Designing a minibinder against a peptide chain release factor-like protein

The surface this binder covers is a stretch of β-strand bearing aspartates and arginines, flanked by helices and by loops that expose leucine and proline. It belongs to a peptide chain release factor-like protein from Planctomycetota, possibly a single domain of it. All structures and effects of substitution described here come from a prediction model, and none is measured.

Target sequence: MGPRQAGICPRGRQRPDQPADACPLEAGSLISSVGQRDAWASVSDDELLARCDVDLYRASGPGGQKRNKTSSAVRLRHLPSGLRVIAEESRSQHDNKAKALKRMRRALWLELRETPPKGDLAHHPFVDAARDKSGSVWVGVKDPRYLSLAALLLDAFELCGGRMAETAARFELGSAALGDLLRCDEDAWKEACRIRQKHGLKALN

Starting binder, 71 residues: SIMADLRGFKDPEDRRQGEELARRYVALKALYNEAEREGLLSDEELDRLQEAYQAYGEAFYQLLYEAQASQ

Backbone model:
């Protein structure tokens, strides 16, 4: 079994295929020690936005054809990954752009799976950063460290076929602790459930 | 921006290819914006045009990644 395809080329991290005449990922496209998702998701807001196609439009809403005359709604397409997000809740284009950018960063972490690093996942830097004095691993969903930790947990969850106990063991965690980390964020939990369904396992509670 | 990221190419041939992809992205996006503003295309035609220009943007970044990985 060749491990190179398990690392899925940067363009092929479970993304839709590129057009046939696009530059396909072939030989020479290797996953570095820092995954391409991590690099995309870790850049500043300005850098992230600079790599998105920004589409401004008028959102349709309750109470009429258009809520206002200005194109305040924002749609982002992250060109390196192909991910898309929208934000249309505010009347302010500036506010919607900020919301869309936050949603894009979350989508990069939570919706793109990569093969986790080989070796001891229990002491991976993302896990160690979330370890408290008692040795328990936990961060709240608003903590900047949460999304990268969740992404690593979900990558391992995919690798382990969606099995909680096996995944938790790789981090030296109990199954309940792993579940609590994933359950505290609605989108992380949805991805965990998607992974289970993909592998024919019953839904998580 | 896509134009600013041209600076990431070291090899002149890679940069030339990147310039072509970026140029197509910018030109087709401008065409998309004009067609949408003027009501010149159906929703389906606008979607196809948008997918086309976004594909050039995606191809640009794929080329850039490959060029940087090979250095």
């Amino acid at each position: 079994m060749g491990p190179r395809q398990a690392g899925i080329c940067p363009r092929g991290r479970q993304r839709p295929d590129q057009p046939a005449d696009a530059c396909p990922l072939e030989a020479g496209s290797l996953i570095s020690s820092v995954g391409q998702r991590d690099a995309w998701a870790s850049v500043s807001d300005d850098e992230l936005l600079a790599r998105c196609d920004v589409d401004l439009y008028r959102a349709s809403g309750p109470g009429g054809q258009k809520r206002n005359k200005t194109s305040s709604a924002v749609r982002l397409r992250h060109l390196p990954s192909g991910l898309r997000v929208i934000a249309e809740e505010s009347r302010s284009q500036h506010d919607n752009k900020a919301k869309a950018l936050k949603r894009m960063r979350r989508a990069l972490w939570l919706e793109l799976r990569e093969t986790p690093p080989k070796g001891d996942l229990a002491h991976h830097p993302f896990v160690d950063a979330a370890r408290d004095k008692s040795g328990s691993v936990w961060v709240g969903v608003k903590d900047p460290r949460y999304l990268s930790l969740a992404a690593l947990l979900l990558d391992a969850f995919e690798l382990c076929g969606g099995r909680m106990a096996e995944t938790a063991a790789r981090f030296e965690l109990g199954s309940a602790a792993l579940g609590d980390l994933l359950r505290c964020d609605e989108d992380a939990w949805k991805e965990a459930c998607r992974i289970r369904q993909k592998h024919g396992l019953k839904a998580l509670n | 921006s896509i134009m600013a990221d041209l600076r990431g190419f070291k090899d002149p041939e890679d940069r030339r290819q990147g310039e072509e992809l970026a140029r197509r992205y910018v030109a087709l996006k401008a065409l998309y914006n004009e067609a949408e503003r003027e009501g010149l295309l159906s929703d389906e035609e606008l979607d196809r045009l948008q997918e086309a220009y976004q594909a050039y943007g995606e191809a640009f970044y794929q080329l850039l990644y490959e060029a940087q990985a090979s250095q």

The binder meets the target mainly through its second and third helices, and the starting design serves as the first running best.

1. K29G/Y65H/E66D. Binder Lys29 forms a salt bridge with target Asp53, Tyr65 rests against target Gln36, and Glu66 has no stable partner. The predicted effect is strongly detrimental. The model cannot place this variant reliably. Glycine removes a charge pair and tends to loosen a helix, a plausible cause, though the three substitutions cannot be separated.

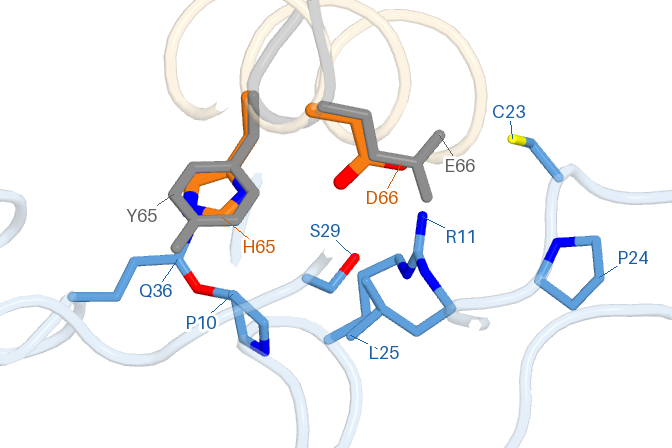
Y65H and E66D overlaid on the earlier pose near target Cys23, Pro24 and Gln36, with old side chains gray, new ones orange and target residues blue. These views use one predicted model apiece and draw its polar contacts as dashes; the description keeps to bonds found in a majority of the models.

2. L64F. Binder Leu64, in helix 3, makes no lasting contact with the target. With phenylalanine in place, predicted binding is stronger than for the starting design. Phe64 makes no lasting contact either, but the pose shifts and neighboring Tyr65 trades target Gln36 for Trp40 and Pro80. The benefit is probably indirect, with the larger ring adjusting how the helix sits. This variant becomes the running best.

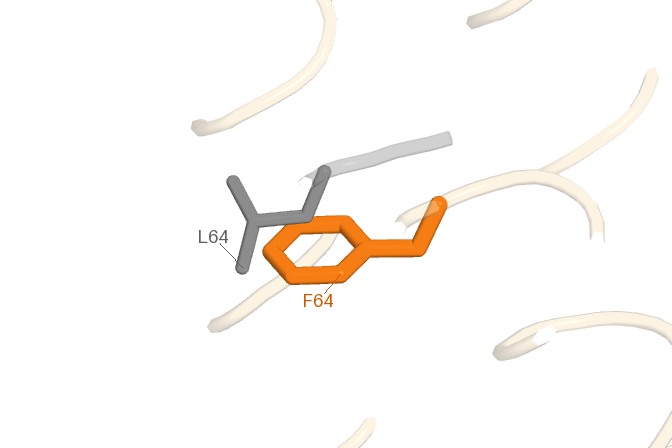
L64F, with no target residue near enough to be drawn.

3. Y32F/G57A/F64L. Binder Tyr32 grazes target Asp55, Gly57 grazes target Leu79, and Phe64 has no regular partner. Per the model, the variant probably lowers affinity sharply. The binder docks differently: Phe32 loses Asp55, Ala57 still only brushes Leu79, and Leu64 gains nothing. Undoing L64F likely contributes, but the missing hydroxyl and added methyl may also matter. The running best stands.

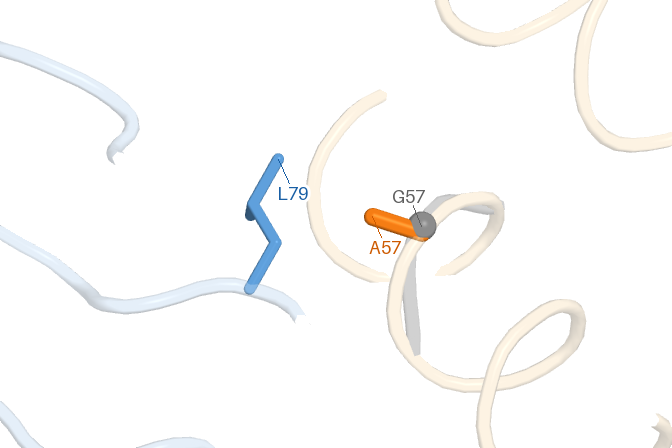
G57A beside target Leu79, with the old binder overlaid on the new pose.

4. Y32H/Q50L/Q54L. Binder Tyr32 lightly touches target Asp55, and Gln50 hydrogen-bonds to it. Gln54 hydrogen-bonds to target Asp53 and Arg77 and lies against the latter. The model's verdict is detrimental. His32 has no steady partner, Leu50 rests on Arg77, and Leu54 on Asp53 and Arg77. As the pose shifts, binder Tyr53 loses its hydrogen bond to Asp53, and Glu58 loses target Arg77 and Leu79. Leucine cannot hydrogen-bond through its side chain, so it probably suits this charged patch poorly.

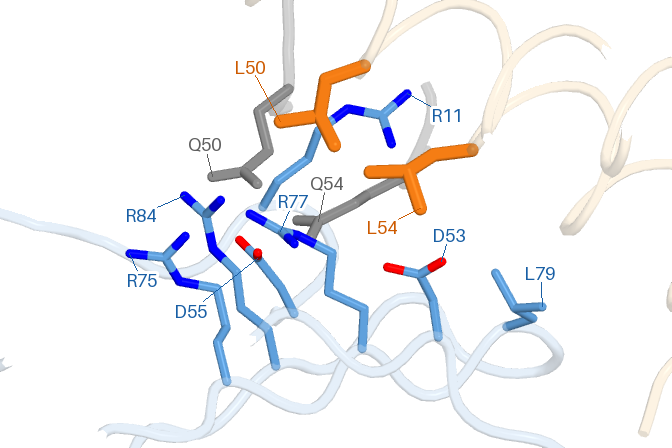
Q50L and Q54L among target Asp53, Asp55, Arg75 and Arg77.

5. Y32F/Y61A/Y65L. Binder Tyr32 skims target Asp55. Tyr61 lies against target Arg51, Leu79 and Pro80, while Tyr65 covers Trp40 and Pro80 and hydrogen-bonds to Trp40. With these substitutions, binding is predicted to be far weaker than for the running best. No dependable pose emerges. Flat rings pack well against proline and tryptophan, so removing two at once may strip this end of the interface.

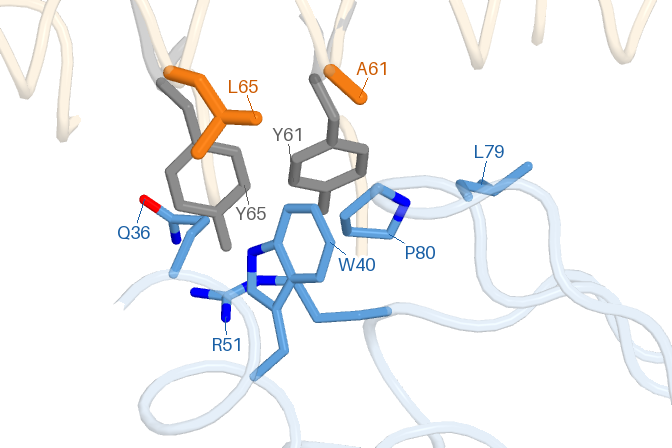
Y61A and Y65L overlaid on the earlier pose near target Trp40, Arg51, Leu79 and Pro80.

6. Y53R/Q54N/Y65N. Binder Tyr53 packs against and hydrogen-bonds to target Asp53, Gln54 bonds to Asp53 and Arg77, and Tyr65 engages target Trp40 and Pro80. The model expects a large fall in affinity. Arg53 forms a salt bridge with Asp53, Asn54 touches Asp53 and Arg77 without hydrogen bonds, and Asn65 bonds to the Pro80 backbone. Binder Tyr61 slips off target Arg51. The new polar contacts apparently cannot repay the lost aromatic packing and glutamine's reach.

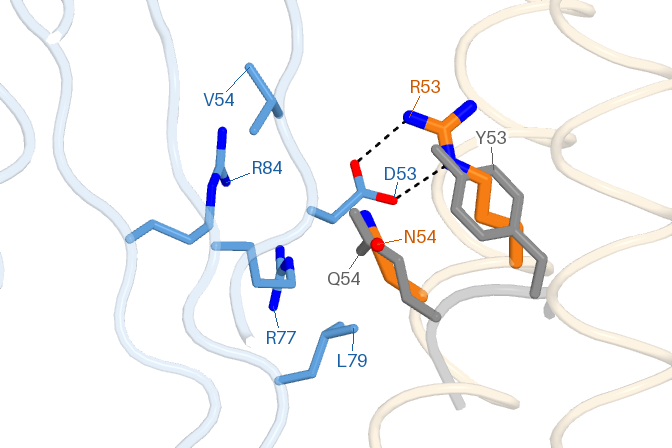
Y53R and Q54N near target Asp53, Arg77 and Leu79.

7. E58R/Y61F/Q71A. Binder Glu58 pairs with target Arg77 and leans on Leu79, Tyr61 contacts target Arg51, Leu79 and Pro80, and terminal Gln71 has no fixed partner. The computed verdict is strongly detrimental. The model finds no convincing placement. Arg58 would bring positive charge toward Arg77, a likely penalty, although loss of the Tyr61 hydroxyl is not tested separately.

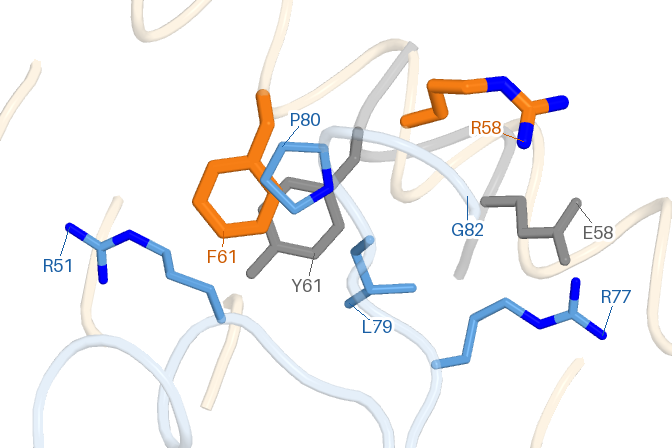
E58R and Y61F near target Arg51, Arg77, Leu79 and Pro80.

8. S70A. Binder Ser70, at the end of helix 3, holds no steady contact. With alanine there, predicted binding is about the same as for the running best. The pose moves, but Ala70 also finds no partner, suggesting that the serine hydroxyl contributes little. The substitution is not kept.

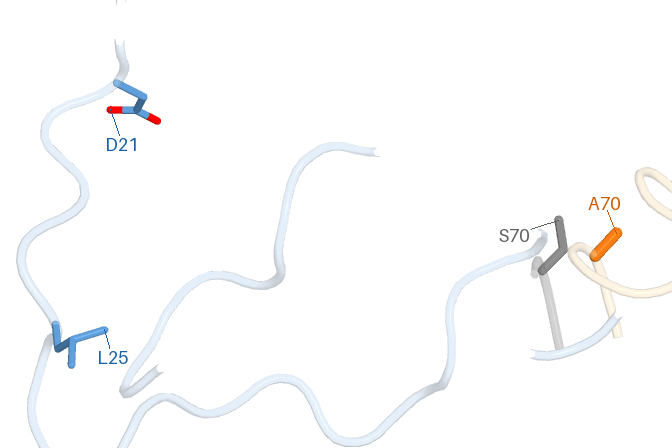
S70A with target Asp21 and Leu25.

9. K29R/Q54K/E58D. Binder Lys29 pairs with target Asp53, Gln54 links Asp53 and Arg77, and Glu58 contacts Arg77 and Leu79. Per the model, affinity probably drops steeply. The variant has no trustworthy pose. Two substitutions preserve charge but alter geometry, and Lys54 would put a positive charge beside Arg77; any of these could be responsible.

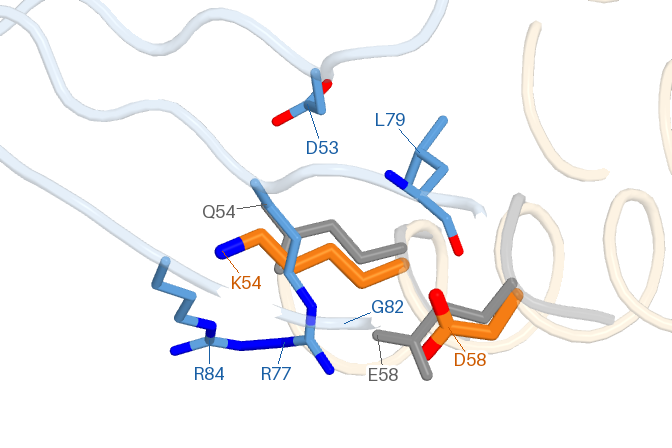
Q54K and E58D overlaid on the earlier pose near target Asp53, Arg77, Leu79 and Arg84.

10. E58D. Binder Glu58, with its salt bridge to target Arg77 and packing against Leu79, now changes alone. The prediction is strongly detrimental. Again the binder cannot be placed with confidence, so this substitution could by itself account for variant 9. Aspartate is one methylene shorter and less favorable in a helix, and it may hold its charge awkwardly near the nonpolar Leu79.

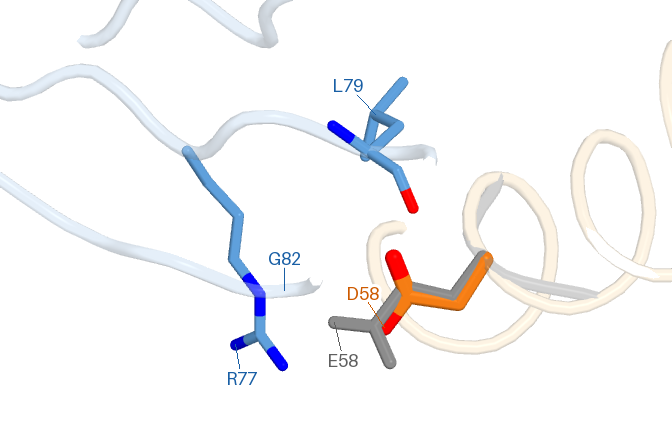
E58D overlaid on the earlier pose beside target Arg77, Leu79 and Gly82.

11. Q50R/Q54W/Q68M. Binder Gln50 hydrogen-bonds to target Asp55, Gln54 to Asp53 and Arg77, and Gln68 has no consistent contact. With all three replaced, modelled binding roughly matches the running best. Arg50 forms a salt bridge with Asp55 but lies against the like-charged target Arg75. Trp54 keeps a hydrogen bond to Asp53 and spreads over it and target Arg75, Arg77 and Arg84, while Met68 stays unengaged. Gains and costs may cancel, and nothing is carried forward.

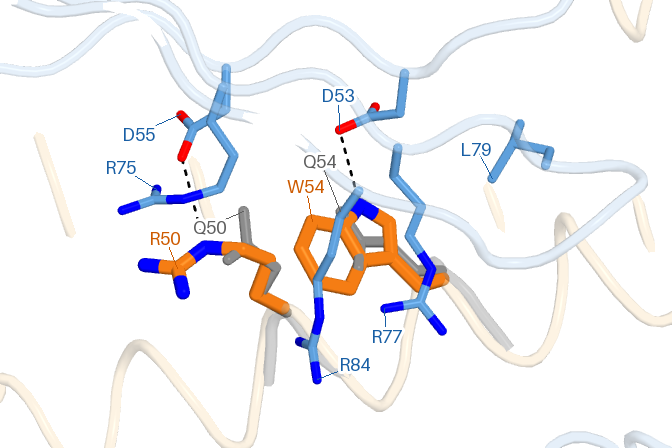
Q50R and Q54W near target Asp53, Asp55, Arg75, Arg77 and Arg84, with the old binder overlaid on the new pose.

12. Y25I. Binder Tyr25, in helix 2, hydrogen-bonds to target Asp53 and packs against Leu79. According to the model, isoleucine probably lowers affinity greatly. No reliable complex is found. Tyrosine serves a polar and a nonpolar neighbor at once, whereas isoleucine is shorter and has no hydroxyl, which likely explains the loss.

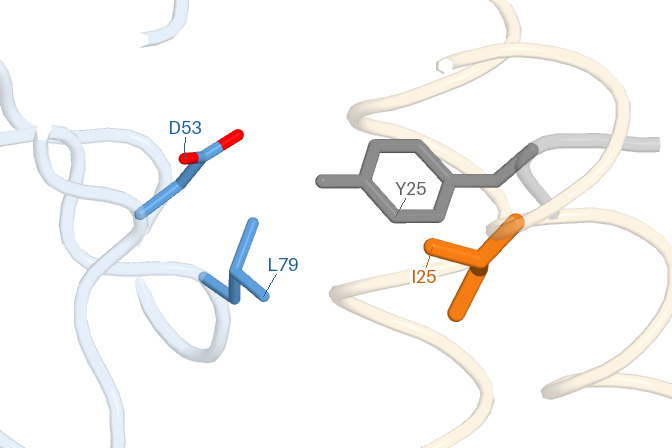
Y25I beside target Asp53 and Leu79.

13. S70R. Binder Ser70 has no regular partner on the target. The model judges the substitution essentially inconsequential. The pose shifts, yet Arg70 makes no lasting contact. Since small and large replacements fare alike, this position probably lies outside the working interface. The running best is unchanged.

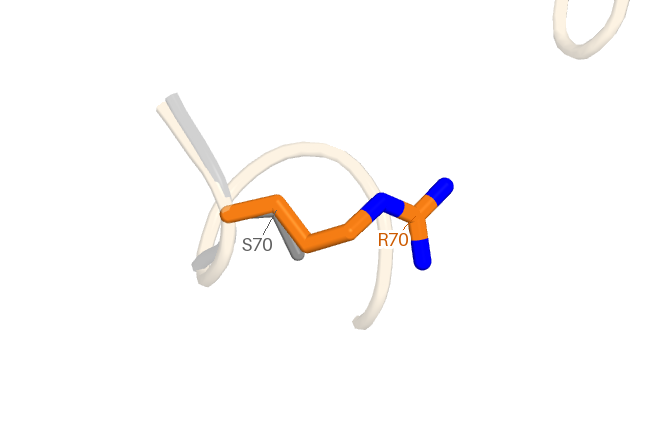
S70R with the old binder overlaid on the new pose and no target residue near enough to be drawn.

14. E36K/Q50R/E58F. Binder Glu36 has no steady contact, though in the starting design it sat near the like-charged target Asp55. Gln50 hydrogen-bonds to Asp55, and Glu58 contacts target Arg77 and Leu79. With these substitutions, predicted binding is stronger than for the running best. In a shifted pose, Lys36 and Arg50 both form salt bridges with Asp55. Lys36 also bonds to the backbone of target Leu56, and Arg50 lies against Arg75.

Phe58 packs against target Cys23, so a salt bridge from position 58 is dispensable in this setting; binder Glu51 pairs with target Arg77 and Arg84 in this design. Better charge matching around Asp55 is a plausible reason for the gain, but no substitution is isolated. All three enter the new running best.

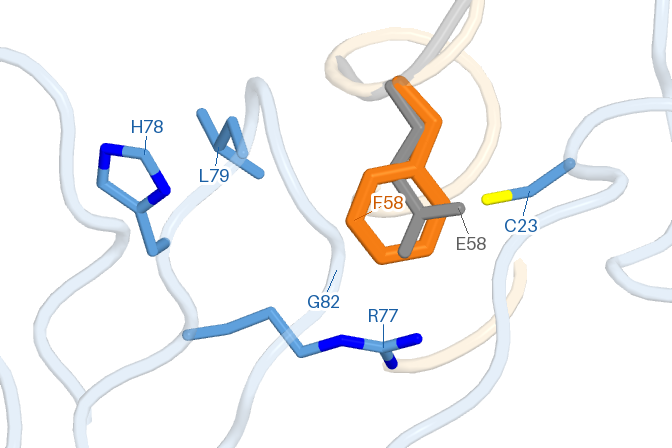
E58F near target Cys23, Arg77 and Leu79, with the old binder overlaid on the new pose.

15. S1G/D5N/K36H. Binder Ser1 just brushes target Ala50, Asp5 forms a salt bridge with target Arg51, and Lys36 engages Asp55 and the Leu56 backbone. Per the model, affinity probably falls a long way. The pose becomes uncertain. Asparagine is neutral and histidine mostly so, which would remove two separate salt bridges, though their individual shares are unknown.

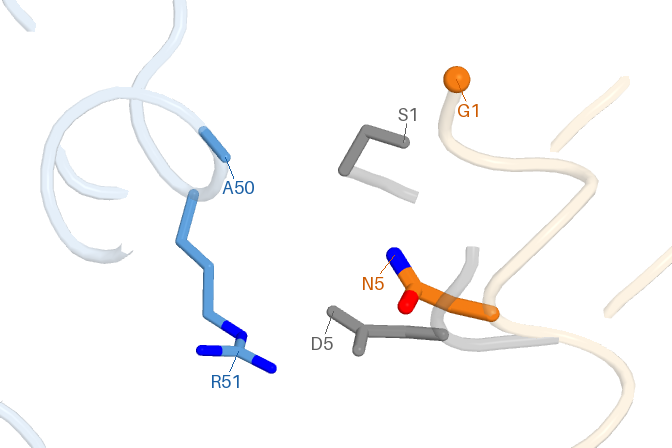
S1G and D5N overlaid on the earlier pose beside target Ala50 and Arg51.

The best design overall is variant 14, which carries E36K/Q50R/E58F/L64F. Its interface is modelled with confidence, and its predicted binding is far stronger than that of the starting design.

Final binder: SIMADLRGFKDPEDRRQGEELARRYVALKALYNEAKREGLLSDEELDRLREAYQAYGFAFYQLFYEAQASQ

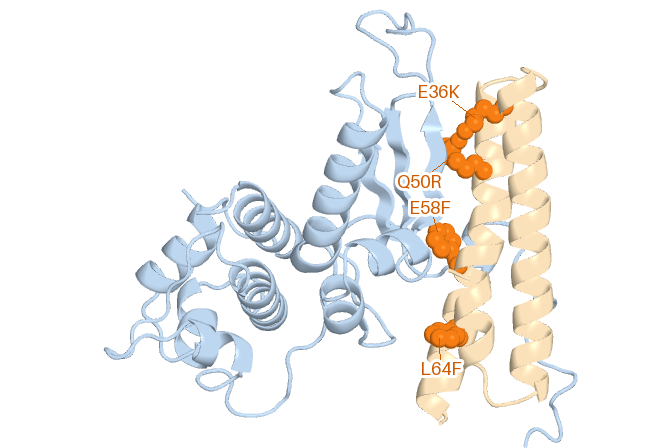
The final complex, with the target pale blue, the binder pale orange and side chains that differ from the start as orange spheres.

On the charged part of this target, the predictions favor complementary side chains with enough reach. Target Asp53 is met by binder Tyr25, Lys29, Tyr53 and Gln54, and target Asp55 by Tyr32, Lys36 and Arg50. The target's arginines take acidic partners, binder Asp5 for Arg51 and Glu51 for Arg77 and Arg84.

On the less polar part, they favor aromatic rings: binder Tyr25 and Tyr61 on target Leu79, Tyr61 and Tyr65 on Pro80, Tyr65 on Trp40 and Phe58 on Cys23, with Phe64 apparently helping indirectly. Position 70 tolerates both replacements tried.

The clearest things to avoid are isoleucine at binder position 25 and aspartate at 58, each predicted to be very costly alone. Evidence from combined substitutions also argues against leucines at 50 and 54, arginine at 58, smaller side chains at 61 and 65, and removing the charges at 5, 29 and 36.